# Editing a minibinder against a Ramlibacter Hpt domain-containing protein

The target is an Hpt domain-containing protein from Ramlibacter.

Target sequence: MTQLPPVVPGLDIERGLRQCGGRTPLYQALLRLYLQHSGGFGAELRGALARGDRAAAARMAHTLKGSSAQVGATRIEQLAAELESALRGQARVDDTLAQLAQLEPALSALLAALAPHLAPD

Starting binder sequence: SELSEEEREEKILARLIAKKEENRIFIEMALKSNDKEAEEALEALKEFFKELEEEFEEFLKERQ

In silico complex, binder last:
């Protein structure tokens, strides 16, 4: 009984659907997986940074960047790309934590906007 | 600017490869999670790739 609405704040549905070949069931399935797996990003990234594992943090940012690009979450894609770049470079941990602090509210808002429309069939 | 048969084949194959690469991250997420959402995503991707492969097969039939 799940229907994708015409507008979801923070989500470029036209782009995401086009990348899925116009196949709405595919797009919705990818969005459900995105919703299921992206909510823990902030806690996981902080954990990786706390143990000094920048490579793991960079891989987490890369995953968020790629999945966000595919579904049309263009702001999250941009923030994740900037965070990945900083983590693979020489940015200070404090700077990467500041970037995460910008990303988390945007991601939380997107996931909260998505959740009511993606109940399981 | 009509494309040659070889140029068309290259474009169709490149599109198939590109779509598989674009969805690599979701495939990896699905394999890691192993939940209902993962099963649905993998089924939907499998159907999508089958359709793309059928498009390539139809192109090859046109050459005969």
């Amino acid at each position: 009984m799940t229907q994708l609405p015409p507008v979801v704040p923070g989500l470029d549905i036209e782009r995401g659907l086009r990348q899925c070949g116009g196949r709405t069931p595919l797009y919705q399935a990818l969005l459900r997986l995105y919703l299921q797996h992206s909510g823990g990003f902030g806690a996981e990234l902080r954990g990786a940074l706390a143990r000094g594992d920048r490579a793991a943090a960079a891989r987490m940012a890369h995953t968020l960047k790629g999945s966000s690009a595919q579904v049309g979450a263009t702001r999250i894609e941009q923030l994740a790309a900037e965070l990945e770049s900083a983590l693979r470079g020489q940015a200070r941990v404090d700077d990467t934590l500041a970037q995460l602090a910008q990303l988390e509210p945007a991601l939380s808002a997107l996931l909260a906007a998505l959740a009511p429309h993606l109940a399981p069939d | 600017s009509e494309l040659s048969e070889e140029e068309r084949e290259e474009k169709i194959l490149a599109r198939l490869i590109a779509k598989k690469e674009e969805n690599r991250i979701f495939i990896e997420m699905a394999l890691k999670s192993n939940d209902k959402e993962a099963e649905e995503a993998l089924e939907a991707l499998k159907e999508f790739f089958k359709e793309l492969e059928e498009e390539f097969e139809e192109f090859l039939k046109e050459r005969q």

All structures and binding effects here are computed predictions that only experiments could confirm.

Round 1. What is the expected binding outcome of editing the binder's Phe26 to Glu, Glu47 to Lys and Glu51 to Asn? Result: Likely much impaired relative to the starting design. Before the edits, Phe26 in helix 1 nestles among the target's Leu30, Leu33, Tyr34, Ser67, Gln70 and Val71. In binder helix 2, Glu51 forms a salt bridge with target Arg23, which Glu47 only grazes. The variant has no reliable bound structure. Placing a charge in a largely nonpolar pocket is a plausible cause, though the edits cannot be separated.

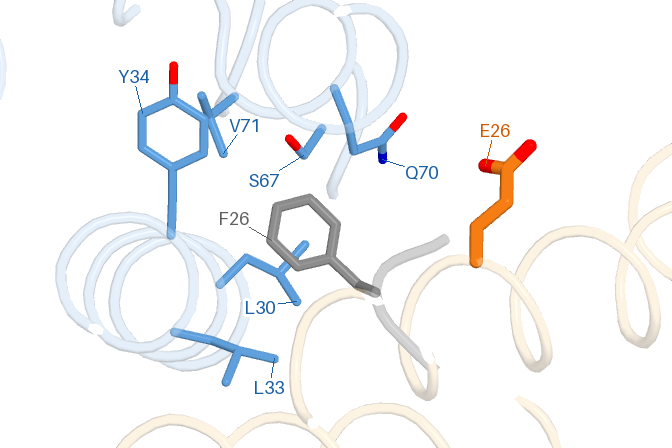
Phe26 to Glu laid onto the earlier pose, with the old side chain gray, the new one orange and target residues, including Leu30, Leu33 and Tyr34, blue. Throughout, dashed lines are the polar contacts of just the one model drawn; the discussion ignores those that don't recur across predictions.

Round 2. Is the predicted effect on affinity of binder Phe26 to Leu, Glu37 to Asn and Ala44 to Ile positive, negative or null? Result: Strongly negative. In the starting design's helix 2, Glu37 rests against target Arg32 and Gln36, and Ala44 against target Leu26. The variant cannot be placed with confidence. Leucine may underfill the pocket, or isoleucine may crowd its neighbours.

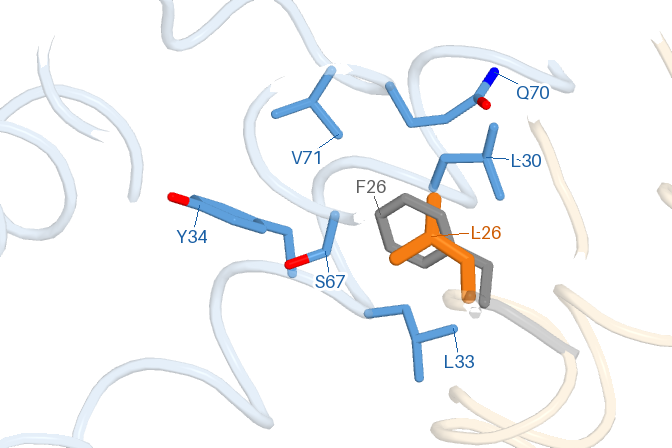
Phe26 to Leu, with target Leu30, Leu33 and Val71.

Round 3. Is Phe26 to Val alone bad news for the binder's predicted binding? Result: Yes, very bad news. No dependable pose remains. Valine is hydrophobic but short, so it probably cannot span the pocket between target Leu30 and Val71 as the ring does.

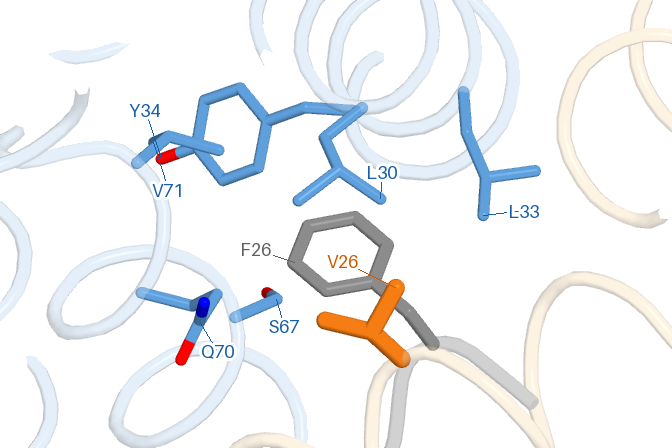
Phe26 to Val, with target Leu30, Tyr34 and Val71.

Round 4. How are binder Lys19 to Met, Phe26 to Tyr and Glu51 to Ile expected to affect binding? Result: Likely much impaired relative to the starting design. The new side chains cannot form Lys19's hydrogen bond to the backbone of target Gln19 or Glu51's salt bridge to target Arg23, and tyrosine brings a hydroxyl to the pocket. The bound arrangement is uncertain, and no single edit can be blamed.

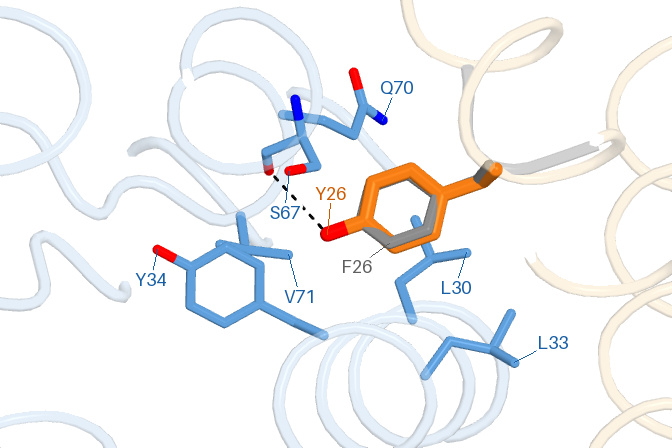
Phe26 to Tyr, with target Tyr34, Ser67 and Gln70.

Round 5. Is the predicted effect of binder Ala41 to Trp on affinity positive, negative or null? Result: Negative. Ala41, in helix 2, sits against target Ala29 and Leu33. The variant gives no trustworthy pose, perhaps because a space that suits a methyl group cannot take a bulky indole.

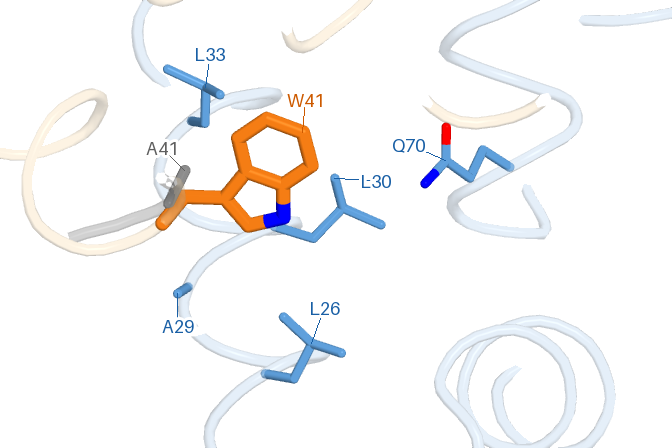
Ala41 to Trp, with target Ala29, Leu30 and Leu33.

Round 6. Is Leu31 to Glu bad news for the binder's predicted binding? Result: No, it is good news, and this becomes the best design so far. Neither side chain at this helix 1 position keeps contact with the target. Elsewhere, binder Lys19 gains a hydrogen bond to target Gln70, binder Glu21 meets target His62, and binder Ala41 parts from target Leu33. Glutamate may suit a solvent-facing site better, but any benefit appears indirect.

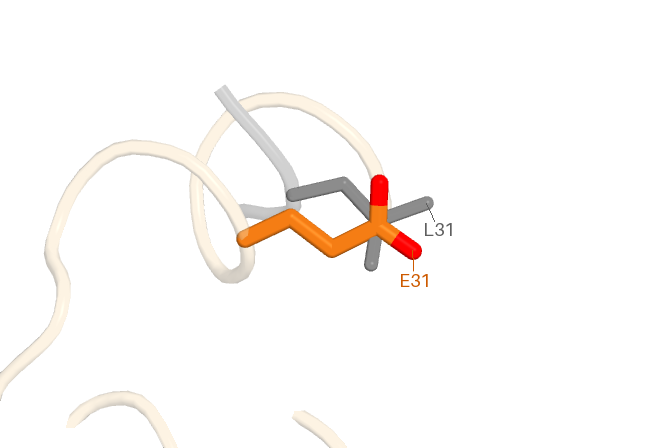
Leu31 to Glu, with no target residue near enough to draw.

Round 7. What is the expected binding outcome of binder Glu22 to Asn relative to the best design so far? Result: Likely improved, and the edit is carried forward. Both side chains reach from helix 1 to target Gly66 and Gln70, while binder Lys19 loses its hydrogen bond to that glutamine. A shorter, neutral amide may be easier to bury against this uncharged patch than a carboxylate.

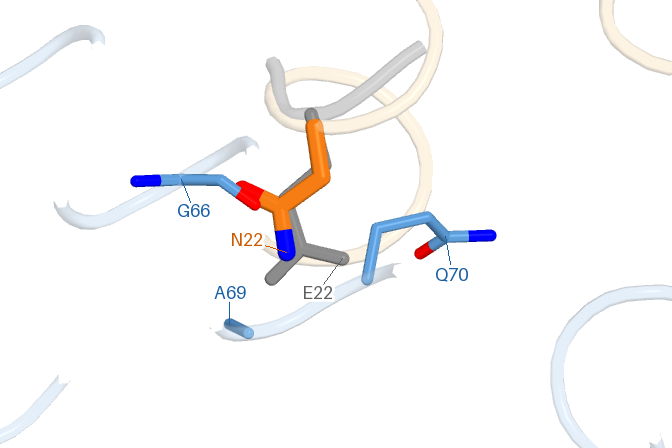
Glu22 to Asn, with target Gly66, Ala69 and Gln70.

Round 8. Is the predicted effect of binder Phe48 to Tyr on affinity positive, negative or null? Result: Negative. Either ring at this helix 2 position lies against target Cys20, Arg23 and Leu26, and tyrosine adds a hydrogen bond to the backbone of target Gln19. That bond may not repay the cost of stripping water from the hydroxyl.

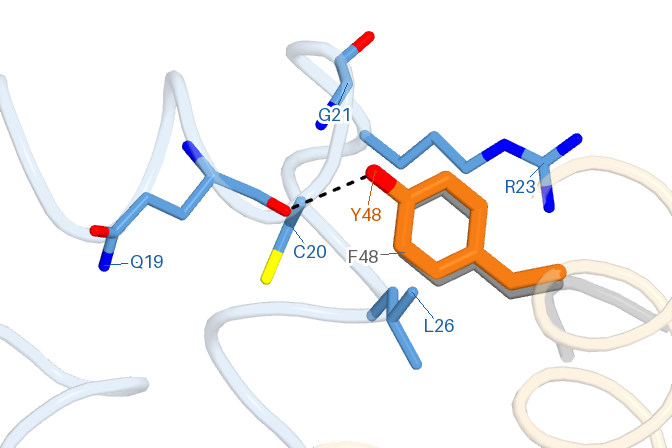
Phe48 to Tyr, with target Gln19, Cys20, Arg23 and Leu26.

Round 9. Is Phe26 to Tyr, now on its own, bad news for the binder's predicted binding? Result: Yes, it is bad news. Tyrosine keeps much of the packing and hydrogen-bonds to the backbone of target Ser67, but loses target Tyr34 and Val71. Accommodating the hydroxyl seems to compromise the ring's fit.

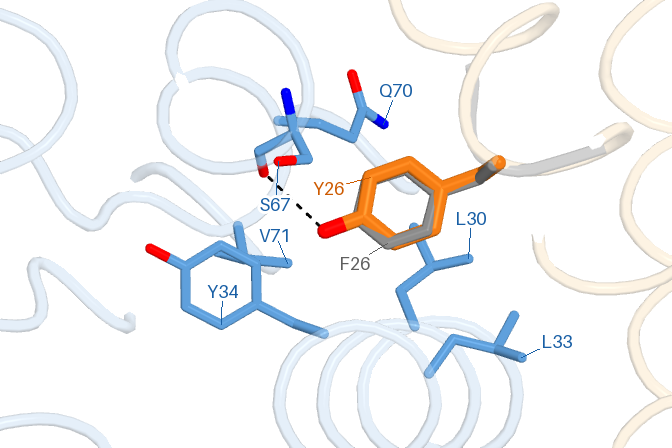
Phe26 to Tyr, with target Tyr34, Ser67 and Val71.

Round 10. How is binder Glu37 to Leu expected to affect binding? Result: Likely much impaired relative to the best design so far. Glu37 only brushes target Arg32 and Pro120, whereas leucine settles against that arginine, so lost contact does not explain the drop. Removing a negative charge near the arginine may matter more than added packing.

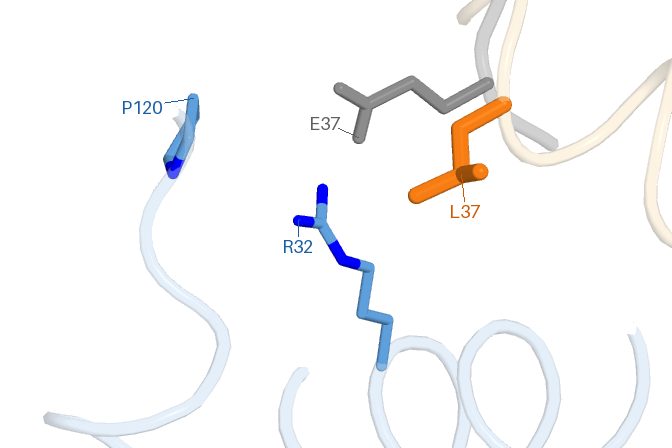
Glu37 to Leu, with target Arg32 and Pro120.

Round 11. Is the predicted effect on affinity of binder Lys19 to Ile, Asn34 to Arg and Phe48 to Tyr positive, negative or null? Result: Strongly negative. Ile19 leans on target Gln19, which lysine only grazes, and the binder's loop position 34 still has no lasting contact. Tyr48 keeps the old ring's packing and hydrogen-bonds to the backbones of target Gln19 and Gly21. Binder Asn23 gains a hydrogen bond to target Gln70, while binder Glu21 leaves target His62. Tyr48 is unfavorable alone, but its share of this loss is unknown.

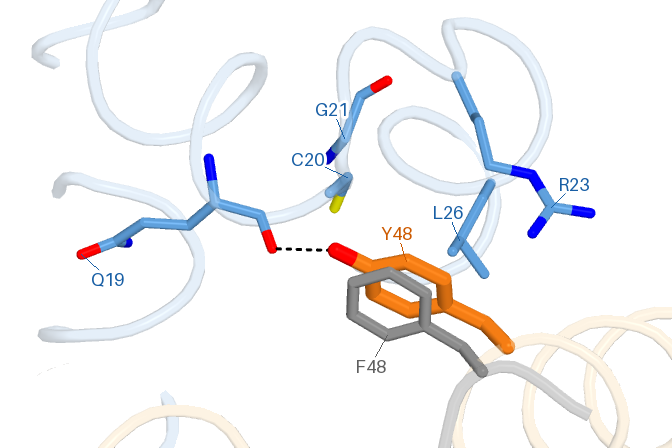
Phe48 to Tyr, with target Gln19, Gly21 and Arg23.

Round 12. Is Lys19 to Ile alone bad news for the binder's predicted binding? Result: Yes, it is bad news. Lysine skims target Gln19, isoleucine skims both it and target Gln70, and binder Phe48 picks up target Gly21. These small shifts do not explain the result. A flexible, charged side chain may simply suit this edge of the interface better.

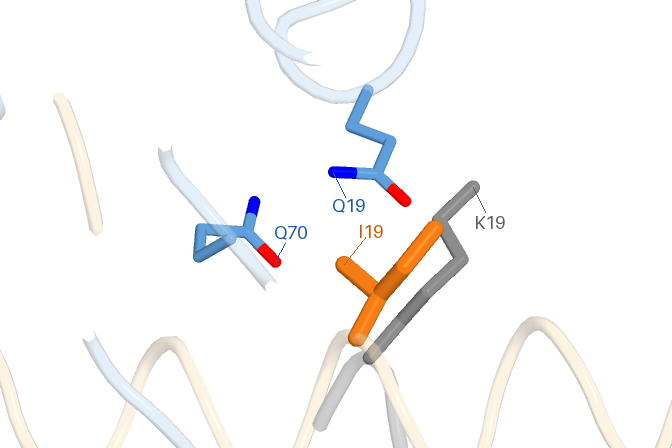
Lys19 to Ile, with target Gln19 and Gln70.

Round 13. What is the expected binding outcome of binder Met29 to Ser, Glu37 to Leu and Phe48 to Ala? Result: Likely much impaired relative to the best design so far. Met29, in helix 1, lies across target Leu33 and His37, with a backbone hydrogen bond to the histidine. The variant has no convincing pose. Shrinking Met29 and Phe48 probably removes packing from both binder helices, but Glu37 to Leu is already very costly alone.

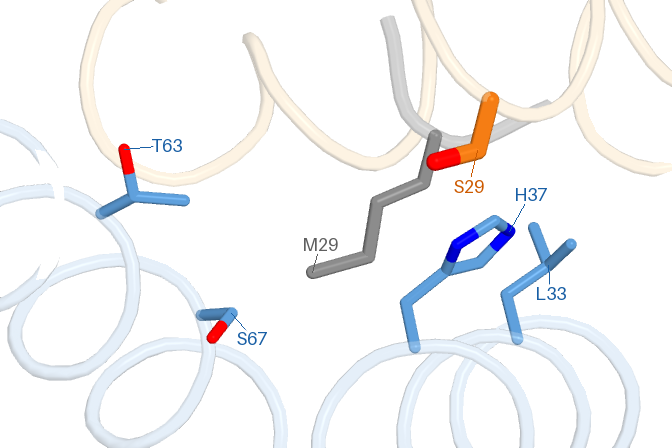
Met29 to Ser, with target Leu33 and His37.

Round 14. Is the predicted effect of binder Leu45 to Val on affinity positive, negative or null? Result: Strongly negative. Leu45, in helix 2, presses on target Leu26 and Leu30, which valine scarcely reaches. Binder Phe26 also loses target Tyr34. This hydrophobic patch appears to need leucine's length.

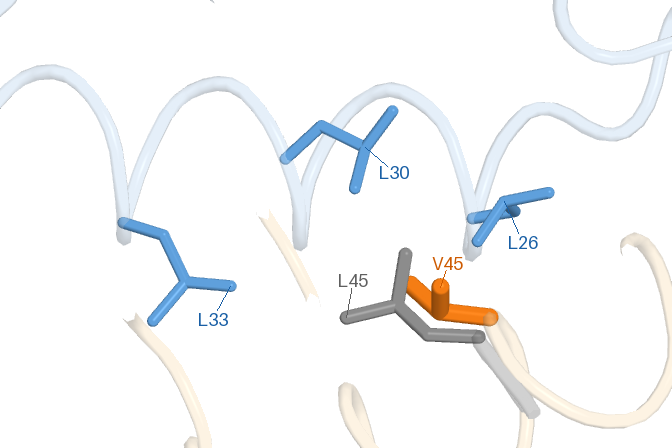
Leu45 to Val, with target Leu26, Leu30 and Leu33.

Round 15. Is Asp35 to Glu bad news for the binder's predicted binding? Result: Yes, very bad news. Asp35, in the loop between the binder's helices, lightly touches target Gln36, and glutamate holds no contact. So faint a contact hardly explains the loss. Aspartate may help shape the loop or cap the next helix.

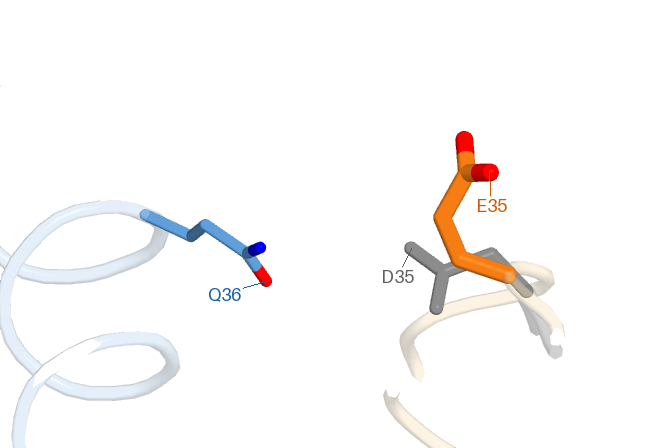
Asp35 to Glu, with target Gln36.

Round 16. How is binder Phe26 to Gln expected to affect binding? Result: Likely much impaired relative to the best design so far. Glutamine retains target Leu30, Ser67 and Gln70 but loses Leu33, Tyr34 and Val71. Binder Met29 and Ala30 also leave target Leu33, and Met29's hydrogen bond to target His37 disappears, although binder Phe48 gains target Gln19 and Gly21. A polar side chain in the pocket seems to loosen the next turn of helix 1 too.

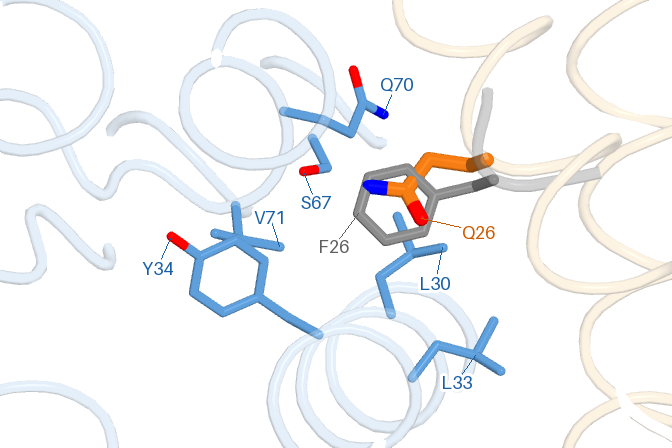
Phe26 to Gln, with target Leu30, Leu33, Ser67 and Gln70.

Round 17. Is the predicted effect on affinity of binder Asn23 to Met, Ala44 to Gly and Phe59 to His positive, negative or null? Result: Positive, and all three edits are carried forward. In helix 1, Asn23 has no stable contact, whereas methionine reaches target Leu30 and Gln70. In helix 2, position 44 still grazes target Leu26, position 59 stays off the interface, and binder Leu45 loses target Leu30. Methionine plausibly extends the hydrophobic cluster around binder Phe26, but no variant isolates its effect.

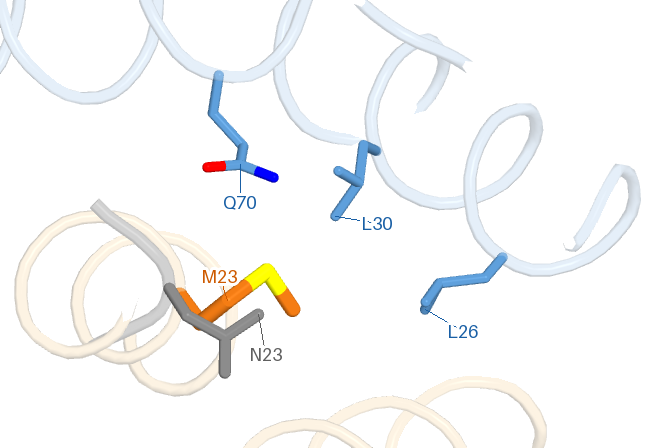
Asn23 to Met, with target Leu26, Leu30 and Gln70.

Round 18. Is Leu45 to Val bad news for this updated binder's predicted binding? Result: Yes, it is bad news. Leucine now rests on target Leu26 alone, while valine makes only glancing contact with target Leu26 and Leu30. Insufficient reach is again the likely reason.

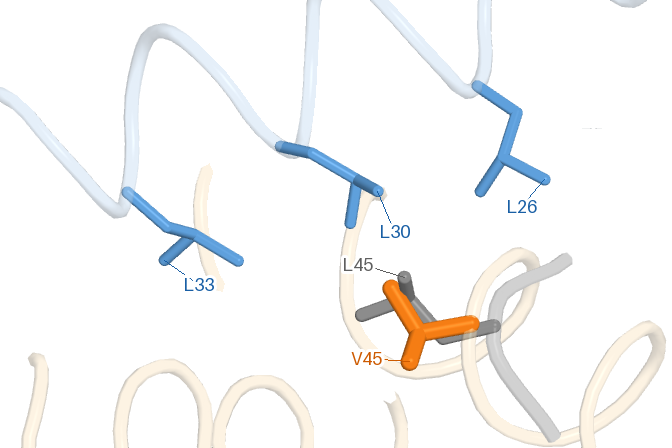
Leu45 to Val, with target Leu26, Leu30 and Leu33.

Round 19. What is the expected binding outcome of binder Lys19 to Ile relative to the best design so far? Result: Likely much impaired. Isoleucine sits against target Gln19, where lysine brushes target Gln19 and Gln70. Binder Lys32, Leu42 and Leu45 gain contact with target His37, Leu26 and Cys20, respectively. However, binder Met23 and Phe48 lose target Leu30 and Cys20, respectively, and binder Glu37 loses its salt bridge to target Arg32. The edit may shift the whole binder into a poorer fit.

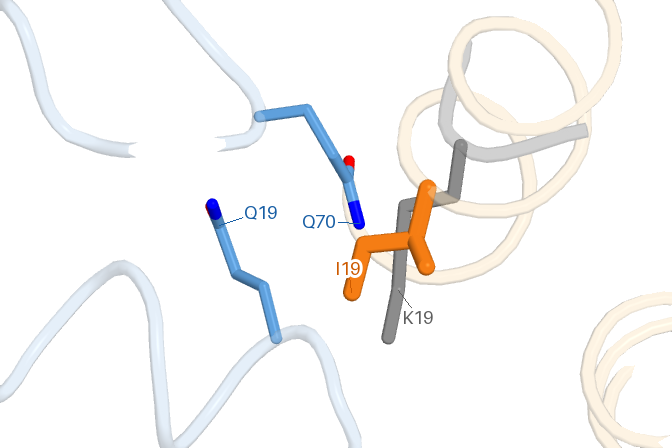
Lys19 to Ile, with target Gln19 and Gln70.

The overall best design comes from round 17 and carries Glu22 to Asn, Asn23 to Met, Leu31 to Glu, Ala44 to Gly and Phe59 to His. It is predicted to bind far better than the starting design, with a confidently modelled interface.

Final binder sequence: SELSEEEREEKILARLIAKKENMRIFIEMAEKSNDKEAEEALEGLKEFFKELEEEFEEHLKERQ

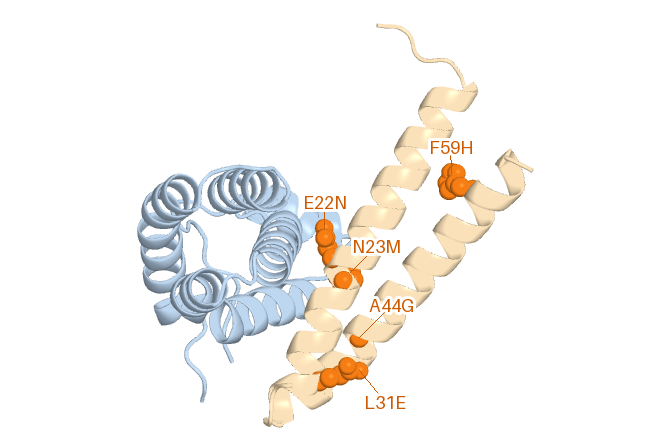
The final complex, with the target pale blue, the binder pale orange and side chains that differ from the start as orange spheres.

What does this target want from a binder? In helix 1, the predictions favor Phe26 in the pocket lined by target Leu30, Leu33, Tyr34, Ser67, Gln70 and Val71. Binder Met23, Ile25, Met29 and Ala30 surround it with nonpolar packing, and neutral Asn22 is preferred to glutamate beside target Gly66. In helix 2, they favor Leu45's reach toward target Leu26 and Phe48's plain ring against target Cys20, Arg23 and Leu26.

Around this core, binder Glu37 and Glu51 form modelled salt bridges with target Arg32 and Arg23. Binder Glu21, Ser33 and Asp35 hydrogen-bond to target His62, His37 and Gln36, respectively. The predictions also favor the binder's Lys19 over isoleucine and, off the interface, Glu31 over leucine.

On the binder, they argue against smaller or more polar residues at 26, tyrosine at 48, tryptophan at 41, valine at 45, leucine at 37 and even glutamate at 35. An extra hydrogen bond or contact does not by itself improve predicted binding.